A phenylalanine on one of the target's helices marks this site, forming a hydrophobic patch beside the open edge of a β-strand. The target is a YqaJ viral recombinase domain-containing protein from a marine sediment metagenome, and its partner is an 81-residue minibinder.

Target sequence: MSGETKMWDYLRPKLKPYGHFERIESHETSVGTPDVSYCIEGYCNHLELKYTEKERGCVLRPSQSAWFRNRCRAKGQPWLLLHANIRQTRGYCLIPGTNVPGLVHTKDVKEWLHKGIMIWEGKIIIEQLVTFLGTYLMVSREGSDGKEKEESSGLILPSHIKRN

Starting binder: KVTFKLRITKITEKKVKKIVKKLKNKLFPEFDIYYEEYKDDDDDDNTTTYTIHFTTKDPYLINTKFFNKLSKFLKEEYGIK

Predicted structure:
Amino acid sequence: MSGETKMWDYLRPKLKPYGHFERIESHETSVGTPDVSYCIEGYCNHLELKYTEKERGCVLRPSQSAWFRNRCRAKGQPWLLLHANIRQTRGYCLIPGTNVPGLVHTKDVKEWLHKGIMIWEGKIIIEQLVTFLGTYLMVSREGSDGKEKEESSGLILPSHIKRN
Amino acid sequence: KVTFKLRITKITEKKVKKIVKKLKNKLFPEFDIYYEEYKDDDDDDNTTTYTIHFTTKDPYLINTKFFNKLSKFLKEEYGIK
């Protein structure tokens, strides 16, 4: 049983009360689709699971990097959750999708942690994870030519998206 | 322990120092707060970016009230969204 499968078996029952979560197990293809498809309160998205027991064991495949890059170019906001079970680094790190493609260049857990937005030492707090997974992040994009859009400093915070 | 990381771009180090001081002393004295310069090999914009770390031994302090208070402070006092 892979570390990501053990991770999913742990997370699935805890996530289940908050929405619909499905692991894409028939996707053993080269397309790099994330492990988990989910919907929380009408907000639908993807979550990639990664596990490491080694300081230099964090591996993002090129197809996964390309998937994240393409989804983010299309204005998607996929997530990656790393579970590190290393003597001096035990815990979980949530990495926003825009920070994921560059991880293809490094196996170093410290460099992956550097890209995270949330780090839980030891046990993960599921309610906090759900807050990020179910929230549209406010990210300013200068290259999109959003003429009606106000310029921002590129701040990354969970947003309260008002449904009109 | 839980750490939340806030990335702020297009800002001077002097302004980040002031922000961190106010965050530590006025808004979130219960948090361990520090900043560091953010370096990303994929960022070619020559944009100065800093990451502010919010660490707490009481992980439930990072909740909706925390994020609302932080967002309001940054928007109202520094015009940061």
């Amino acid at each position: 049983m892979s570390g990501e499968t053990k991770m999913w078996d742990y997370l699935r029952p805890k996530l289940k009360p908050y929405g619909h979560f499905e692991r894409i197990e028939s996707h053993e293809t080269s397309v790099g689709t994330p492990d988990v498809s989910y919907c929380i309160e009408g907000y639908c998205n993807h979550l990639e699971l990664k596990y490491t027991e080694k300081e230099r064991g964090c591996v993002l495949r090129p197809s996964q990097s390309a998937w994240f890059r393409n989804r983010c170019r299309a204005k998607g906001q996929p997530w990656l959750l790393l579970h590190a079970n290393i003597r001096q680094t035990r815990g979980y790190c949530l990495i926003p999708g825009t920070n994921v493609p560059g991880l293809v260049h490094t196996k170093d857990v410290k460099e992956w942690l550097h890209k995270g937005i949330m780090i839980w030492e030891g046990k993960i707090i599921i309610e906090q994870l759900v807050t990020f997974l179910g929230t549209y992040l406010m990210v300013s994009r200068e290259g999109s030519d959003g003429k009606e859009k106000e310029e921002s400093s590129g701040l990354i915070l969970p947003s309260h998206i008002k449904r009109n | 322990k839980v750490t939340f990381k806030l990335r702020i771009t297009k800002i001077t180090e002097k302004k980040v120092k002031k922000i961190v001081k106010k965050l530590k002393n006025k808004l979130f004295p219960e948090f361990d707060i520090y900043y560091e310069e953010y370096k990303d090999d994929d960022d070619d914009d020559n944009t100065t970016t800093y990451t502010i770390h919010f660490t707490t031994k009481d992980p439930y302090l990072i909740n909706t009230k925390f994020f609302n208070k932080l967002s309001k402070f940054l928007k109202e006092e520094y015009g940061i969204k």

Every structure and binding change here is computed from a model, with nothing measured. The binder's first strand pairs with the target's through backbone hydrogen bonds to target Ile117, Ile119 and Glu121, while binder Phe4 and Phe67 meet that helical phenylalanine, Phe132. All replacements are in the binder. Each mutant is made from and compared with the reference, the best design so far, initially the starting binder.

## Lys5Leu and Arg7Ile

Lys5Leu with Arg7Ile ranks worse, and neither is kept. On the first strand, leucine preserves the backbone pairing but cannot make lysine's side-chain hydrogen bonds to the backbone of target Leu113 and His114. Position 7 is marginal either way. The lost bonds may matter, though the binder also shifts and sheds other contacts.

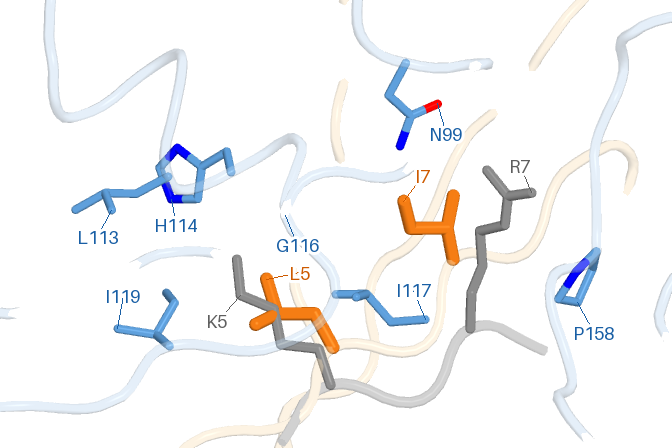
Lys5Leu and Arg7Ile, with old side chains gray, new ones orange, and target residues including Leu113, His114 and Ile117 blue. The close-ups each come from a single predicted structure, whose polar contacts are dashed; only those that persist from model to model count as bonds in the text.

## Ile62Lys and Lys81Arg

Ile62Lys plus Lys81Arg gives a predicted loss. Loop residue Ile62 rests against target Met118, its backbone bonded to target Gln128, and lysine holds neither contact. Arg81 reaches target Glu151 and new hydrogen bonds form elsewhere, apparently too little compensation as the loop leaves target Ile125.

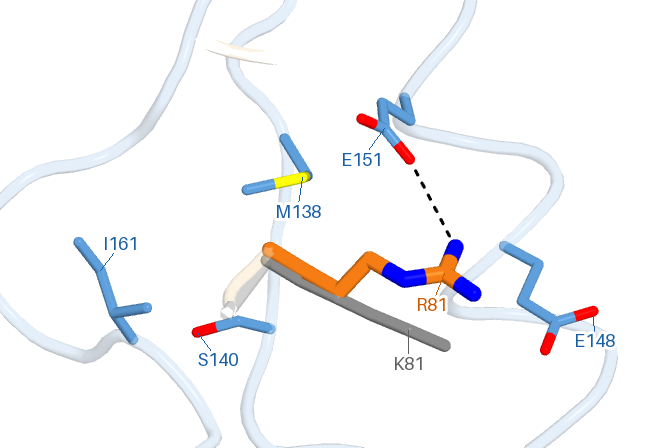
Lys81Arg near target Glu148 and Glu151, with the old binder superimposed on the new pose.

## Phe67Ile

Phe67Ile is predicted to diminish binding sharply. From the binder's second helix, the ring spans target Phe132 and Pro158, whereas isoleucine reaches only Phe132 and the pose moves. The smaller, branched side chain probably cannot fill this space.

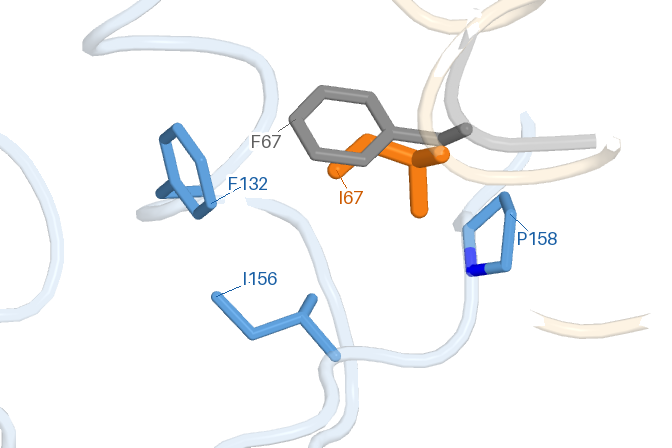
Phe67Ile with target Phe132, Ile156 and Pro158.

## Leu70Phe

The Leu70Phe mutant ranks worse. Leucine, on the same helix, only grazes target Leu157, and phenylalanine packs against it. Added contact does not explain a loss, although the accompanying shift suggests the ring is awkward to accommodate.

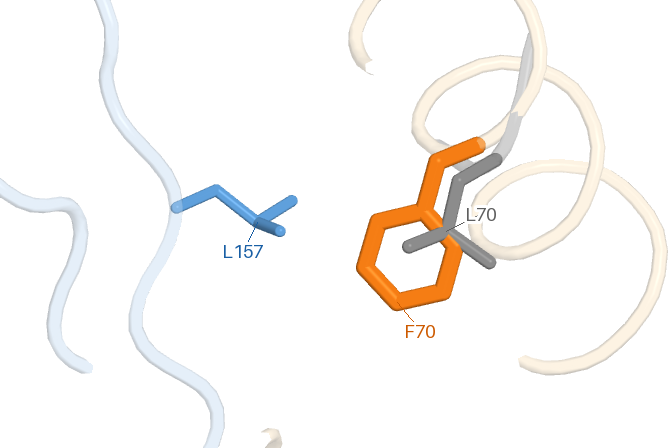
Leu70Phe beside target Leu157.

## Glu76Lys

Glu76Lys is predicted to be harmless, and the reference stands. The pose shifts, but neither side chain at this helical position engages the target steadily, which may be why reversing the charge matters so little.

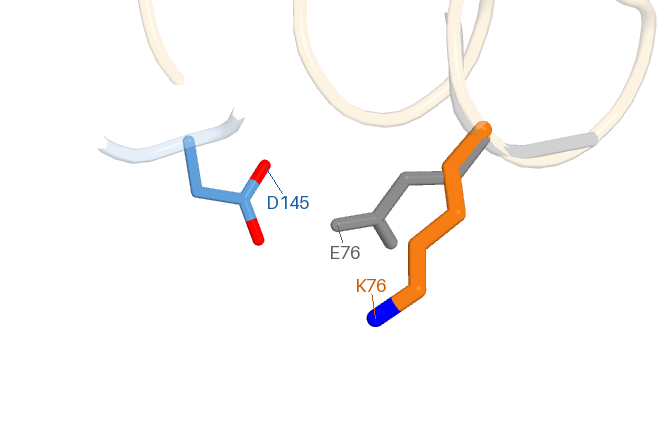
Glu76Lys and target Asp145, with the old binder superimposed on the new pose.

## Phe4Val and Leu74Gln

Together, Phe4Val and Leu74Gln bring a large predicted loss. Strand residue Phe4 contacts target Ile117, Met118 and Phe132, of which valine retains only Met118. On the helix, polar glutamine loosens the contact that Leu74 makes with target Leu155. Both give up hydrophobic packing, so either could be responsible.

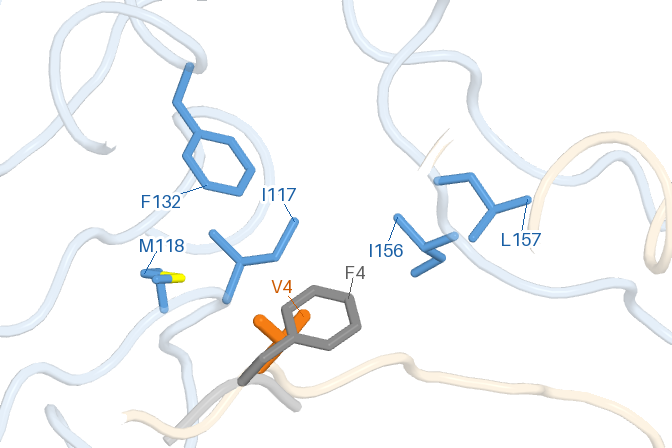
Phe4Val among target Ile117, Met118 and Phe132.

## Lys5Glu and Lys10Ile

Lys5Glu with Lys10Ile ranks far worse. Strand pairing survives, but glutamate cannot donate hydrogen bonds to the backbone of target Leu113 and His114, and its charge is ill suited to carbonyl oxygens. Loop position 10 only skims the target in either form, making position 5 the likelier cause.

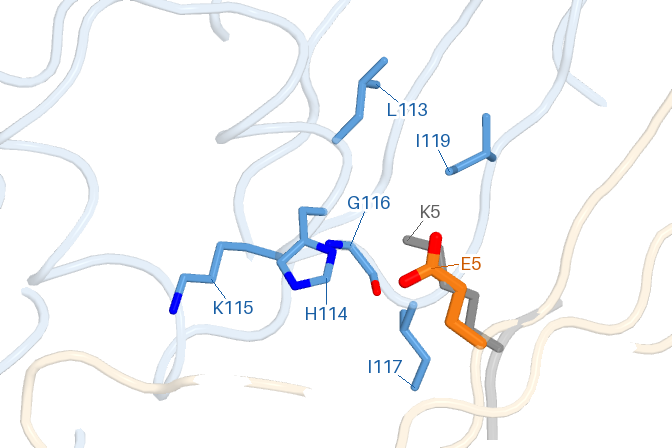
Lys5Glu near target Leu113, His114 and Ile117.

## Leu74Tyr

Leu74Tyr leaves the ranking about the same and is not adopted. Despite a shift in pose, tyrosine lies against target Leu155 as leucine does, so this helical position seems to have room for a ring.

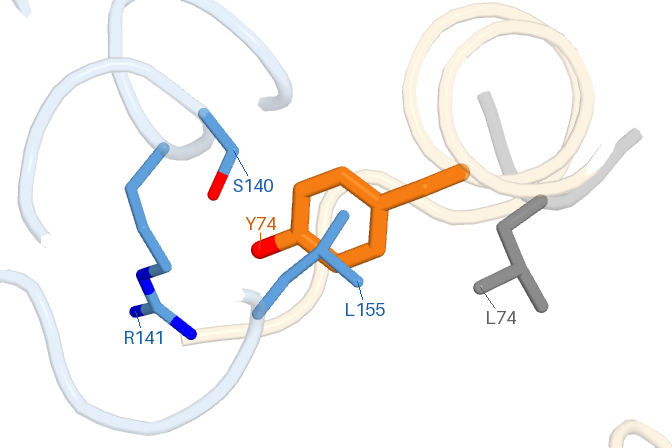
Leu74Tyr with target Ser140, Arg141 and Leu155.

## Arg7His

Arg7His is predicted to boost binding, and this mutant becomes the reference. Arginine, on the first strand, merely brushes target Asn99 and the loop around target Leu155. With the binder repositioned, histidine hydrogen-bonds to the backbone of target Gly116. The shorter, less flexible side chain plausibly secures this end of the paired strands.

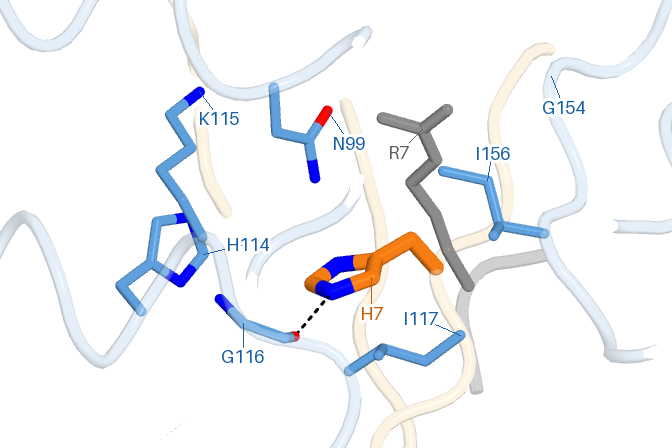
Arg7His with target Asn99, Lys115 and Gly116.

## Leu6Met and Asp40Phe

Leu6Met with Asp40Phe is predicted to be neutral, so neither goes forward. Methionine loses the strand's contact with target Leu155. In a binder loop, Phe40 trades a salt bridge to target Lys115 for packing against it and neighbouring His114, while binder Lys1 gains a salt bridge to target Glu121. These changes may cancel.

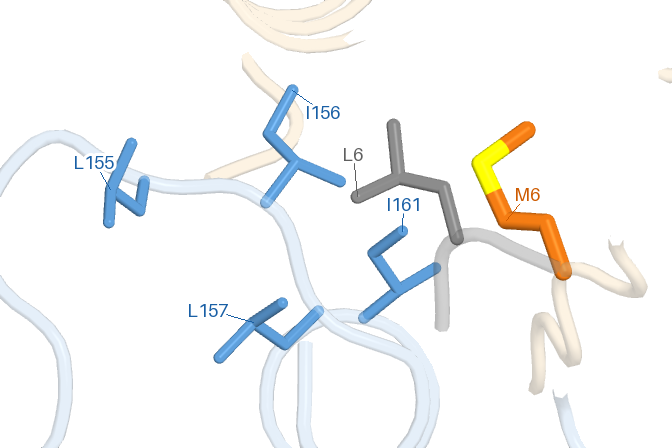
Leu6Met near target Leu155 and Leu157.

## Lys5His and Tyr38Gly

Combining Lys5His and Tyr38Gly is predicted to be harmful. His5 bonds to the target backbone at Gly116 instead of Leu113 and His114, and binder His7 loses its own bond there, perhaps through competition. On the second strand, glycine removes the ring that leans on target His114. Binder Glu36 picks up that histidine, seemingly without making up the difference.

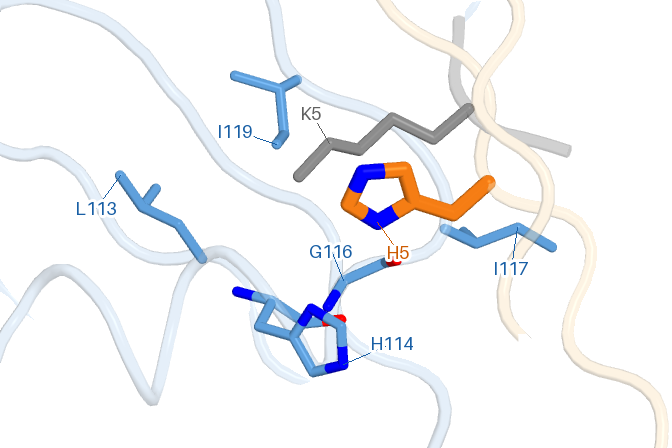
Lys5His with target Leu113, His114 and Gly116.

## Thr9Lys and Ile80Leu

Thr9Lys plus Ile80Leu yields a predicted gain, and both loop replacements join His7 in the reference. Lysine gives up threonine's hydrogen bonds to target Ser153, and Leu80 lets go of target Leu155. Binder His7 does gain packing against target Lys115, but the contacts do not readily explain the improvement.

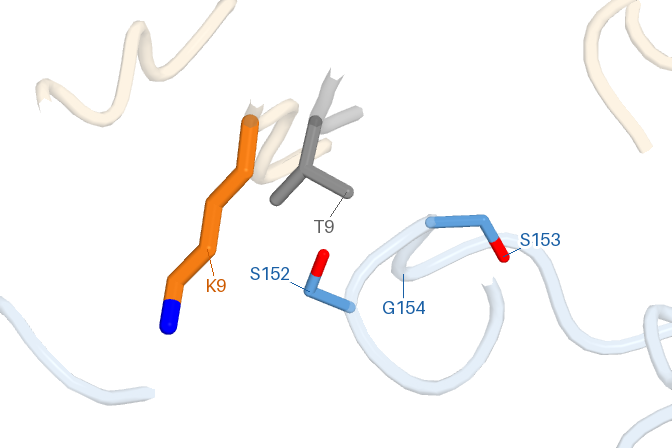
Thr9Lys beside target Ser152, Ser153 and Gly154.

## Ile8Leu

Ile8Leu ranks about level with the reference and is set aside. Isoleucine, on the first strand, hardly reaches target Ser153, while leucine settles against target Leu155. More packing on this target loop appears to add little.

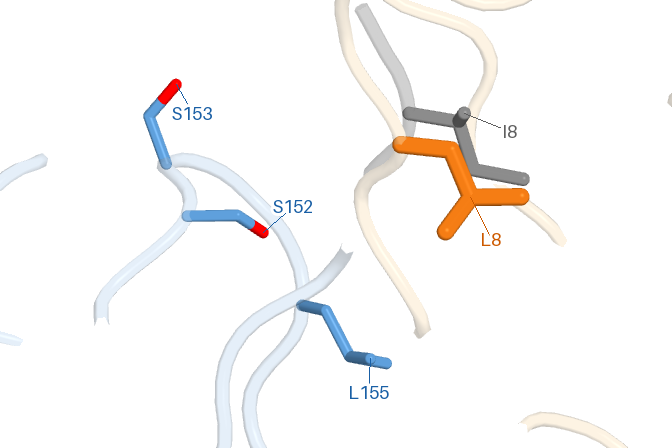
Ile8Leu with target Ser152, Ser153 and Leu155.

## Leu6Val and Ile62Trp

A large predicted loss follows Leu6Val with Ile62Trp. Valine still meets target Leu155. Tryptophan touches target Met118 and Gln128, but its backbone no longer bonds to the glutamine, and binder Lys5 slips off target Gly116. The bulky ring may distort the binder's loop, though its effect is not isolated.

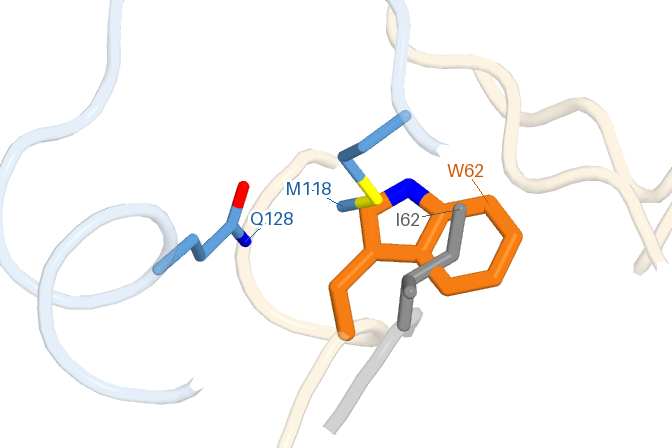
Ile62Trp with target Met118 and Gln128.

## Tyr60Ile and Leu70Phe

Tyr60Ile with Leu70Phe is predicted to be very harmful. Isoleucine loses the loop tyrosine's packing against target Ile125, and Phe70 makes only glancing contact with target Leu157, where leucine has no steady partner. Binder Lys5 also leaves target Gly116. This mutant alone cannot separate the two replacements.

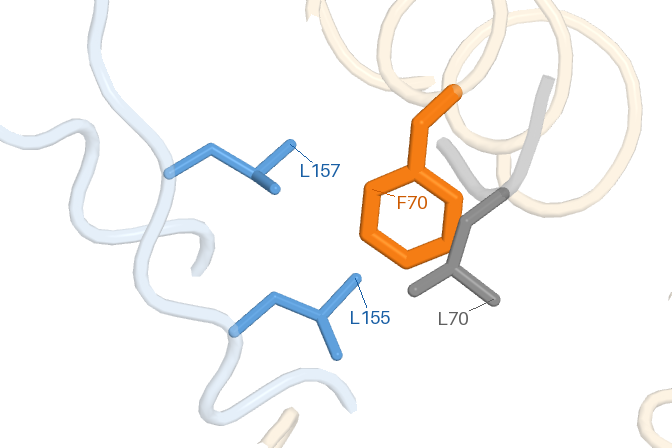
Leu70Phe near target Leu155 and Leu157.

## Lys1Arg and Lys10Asp

Lys1Arg and Lys10Asp produce no appreciable predicted change, and the reference holds. Arginine keeps the backbone bond to target Glu121 and adds a salt bridge, perhaps worth little at a chain end. Asp10 drops a faint contact with target Lys149, and binder His7 comes away from target Lys115.

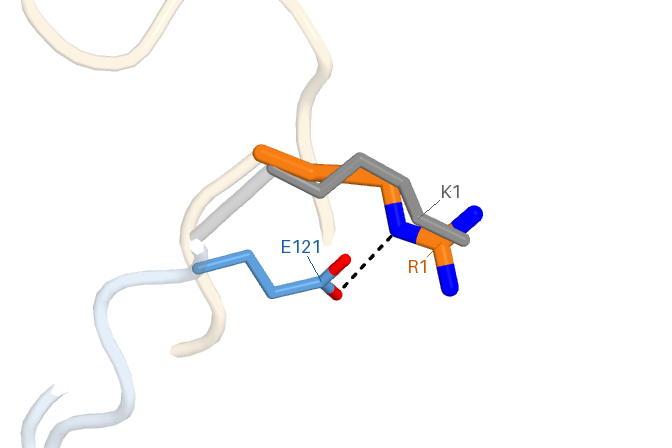
Lys1Arg beside target Glu121.

## Tyr60Ile

On its own, Tyr60Ile is predicted to be harmless, though it is not retained. The contact with target Ile125 disappears again and so looks dispensable. That points to Leu70Phe, alone or in combination, as the source of their earlier joint loss.

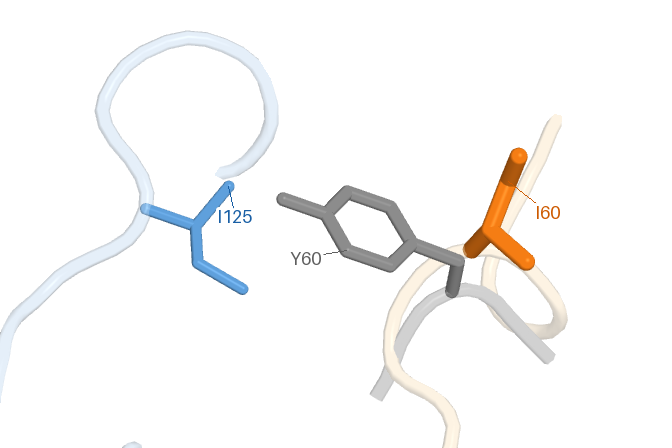
Tyr60Ile beside target Ile125.

## Leu6Phe and Tyr60Arg

Leu6Phe with Tyr60Arg ranks far worse. Position 6 switches from target Leu155 to Pro158, and Arg60 has no hold on target Ile125. As the binder shifts, its His7 exchanges target Lys115 and Gly116 for Asn99. Extra bulk on the strand could drive this rearrangement, but the new charge may also contribute.

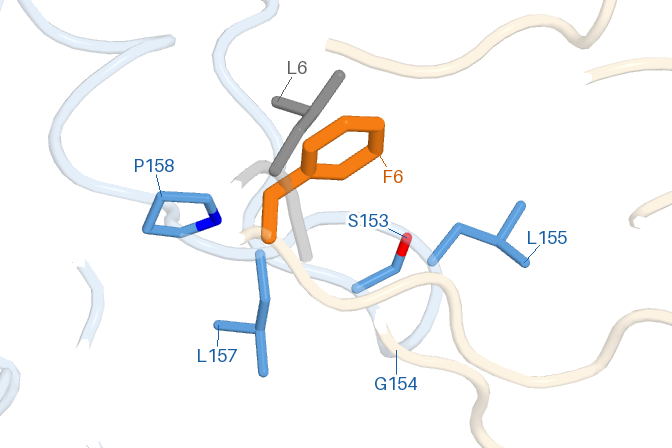
Leu6Phe with target Leu155, Leu157 and Pro158.

## The final design and its interface

The best design carries Arg7His, Thr9Lys and Ile80Leu. It ranks better than the start, and its interface is predicted with confidence.

Final binder: KVTFKLHIKKITEKKVKKIVKKLKNKLFPEFDIYYEEYKDDDDDDNTTTYTIHFTTKDPYLINTKFFNKLSKFLKEEYGLK

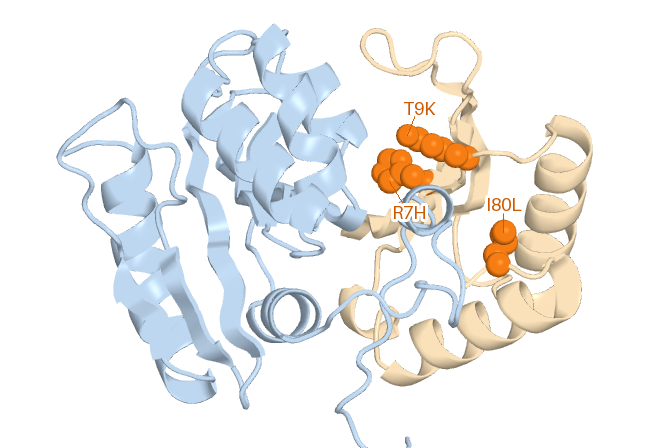
The final complex, with the target pale blue, the binder pale orange and side chains that differ from the start as orange spheres.

The predictions favor a binder whose positions 1, 3 and 5 pair, backbone to backbone, with target Glu121, Ile119 and Ile117. Beside that pairing they prefer side chains that hydrogen-bond to the target backbone: lysine at 5, reaching target Leu113, and histidine at 7, reaching target Gly116. Binder Tyr38 and Asp40 cover target His114 and Lys115 nearby, although the salt bridge appears replaceable.

On the hydrophobic patch, the clearest preference is for phenylalanine at binder position 67, spanning target Phe132 and Pro158. Binder Phe4 and Ile62 also seem worth keeping against target Met118, though their evidence, like that for Lys5, comes only from double mutants.

The predictions argue against shrinking either phenylalanine or introducing one at binder position 70, and more tentatively against a ring at 6 or charge or bulk at 62. Binder positions 8, 60, 74 and 76 each tolerate a replacement, and simply adding contacts with the target loop around Leu155 brings no predicted gain.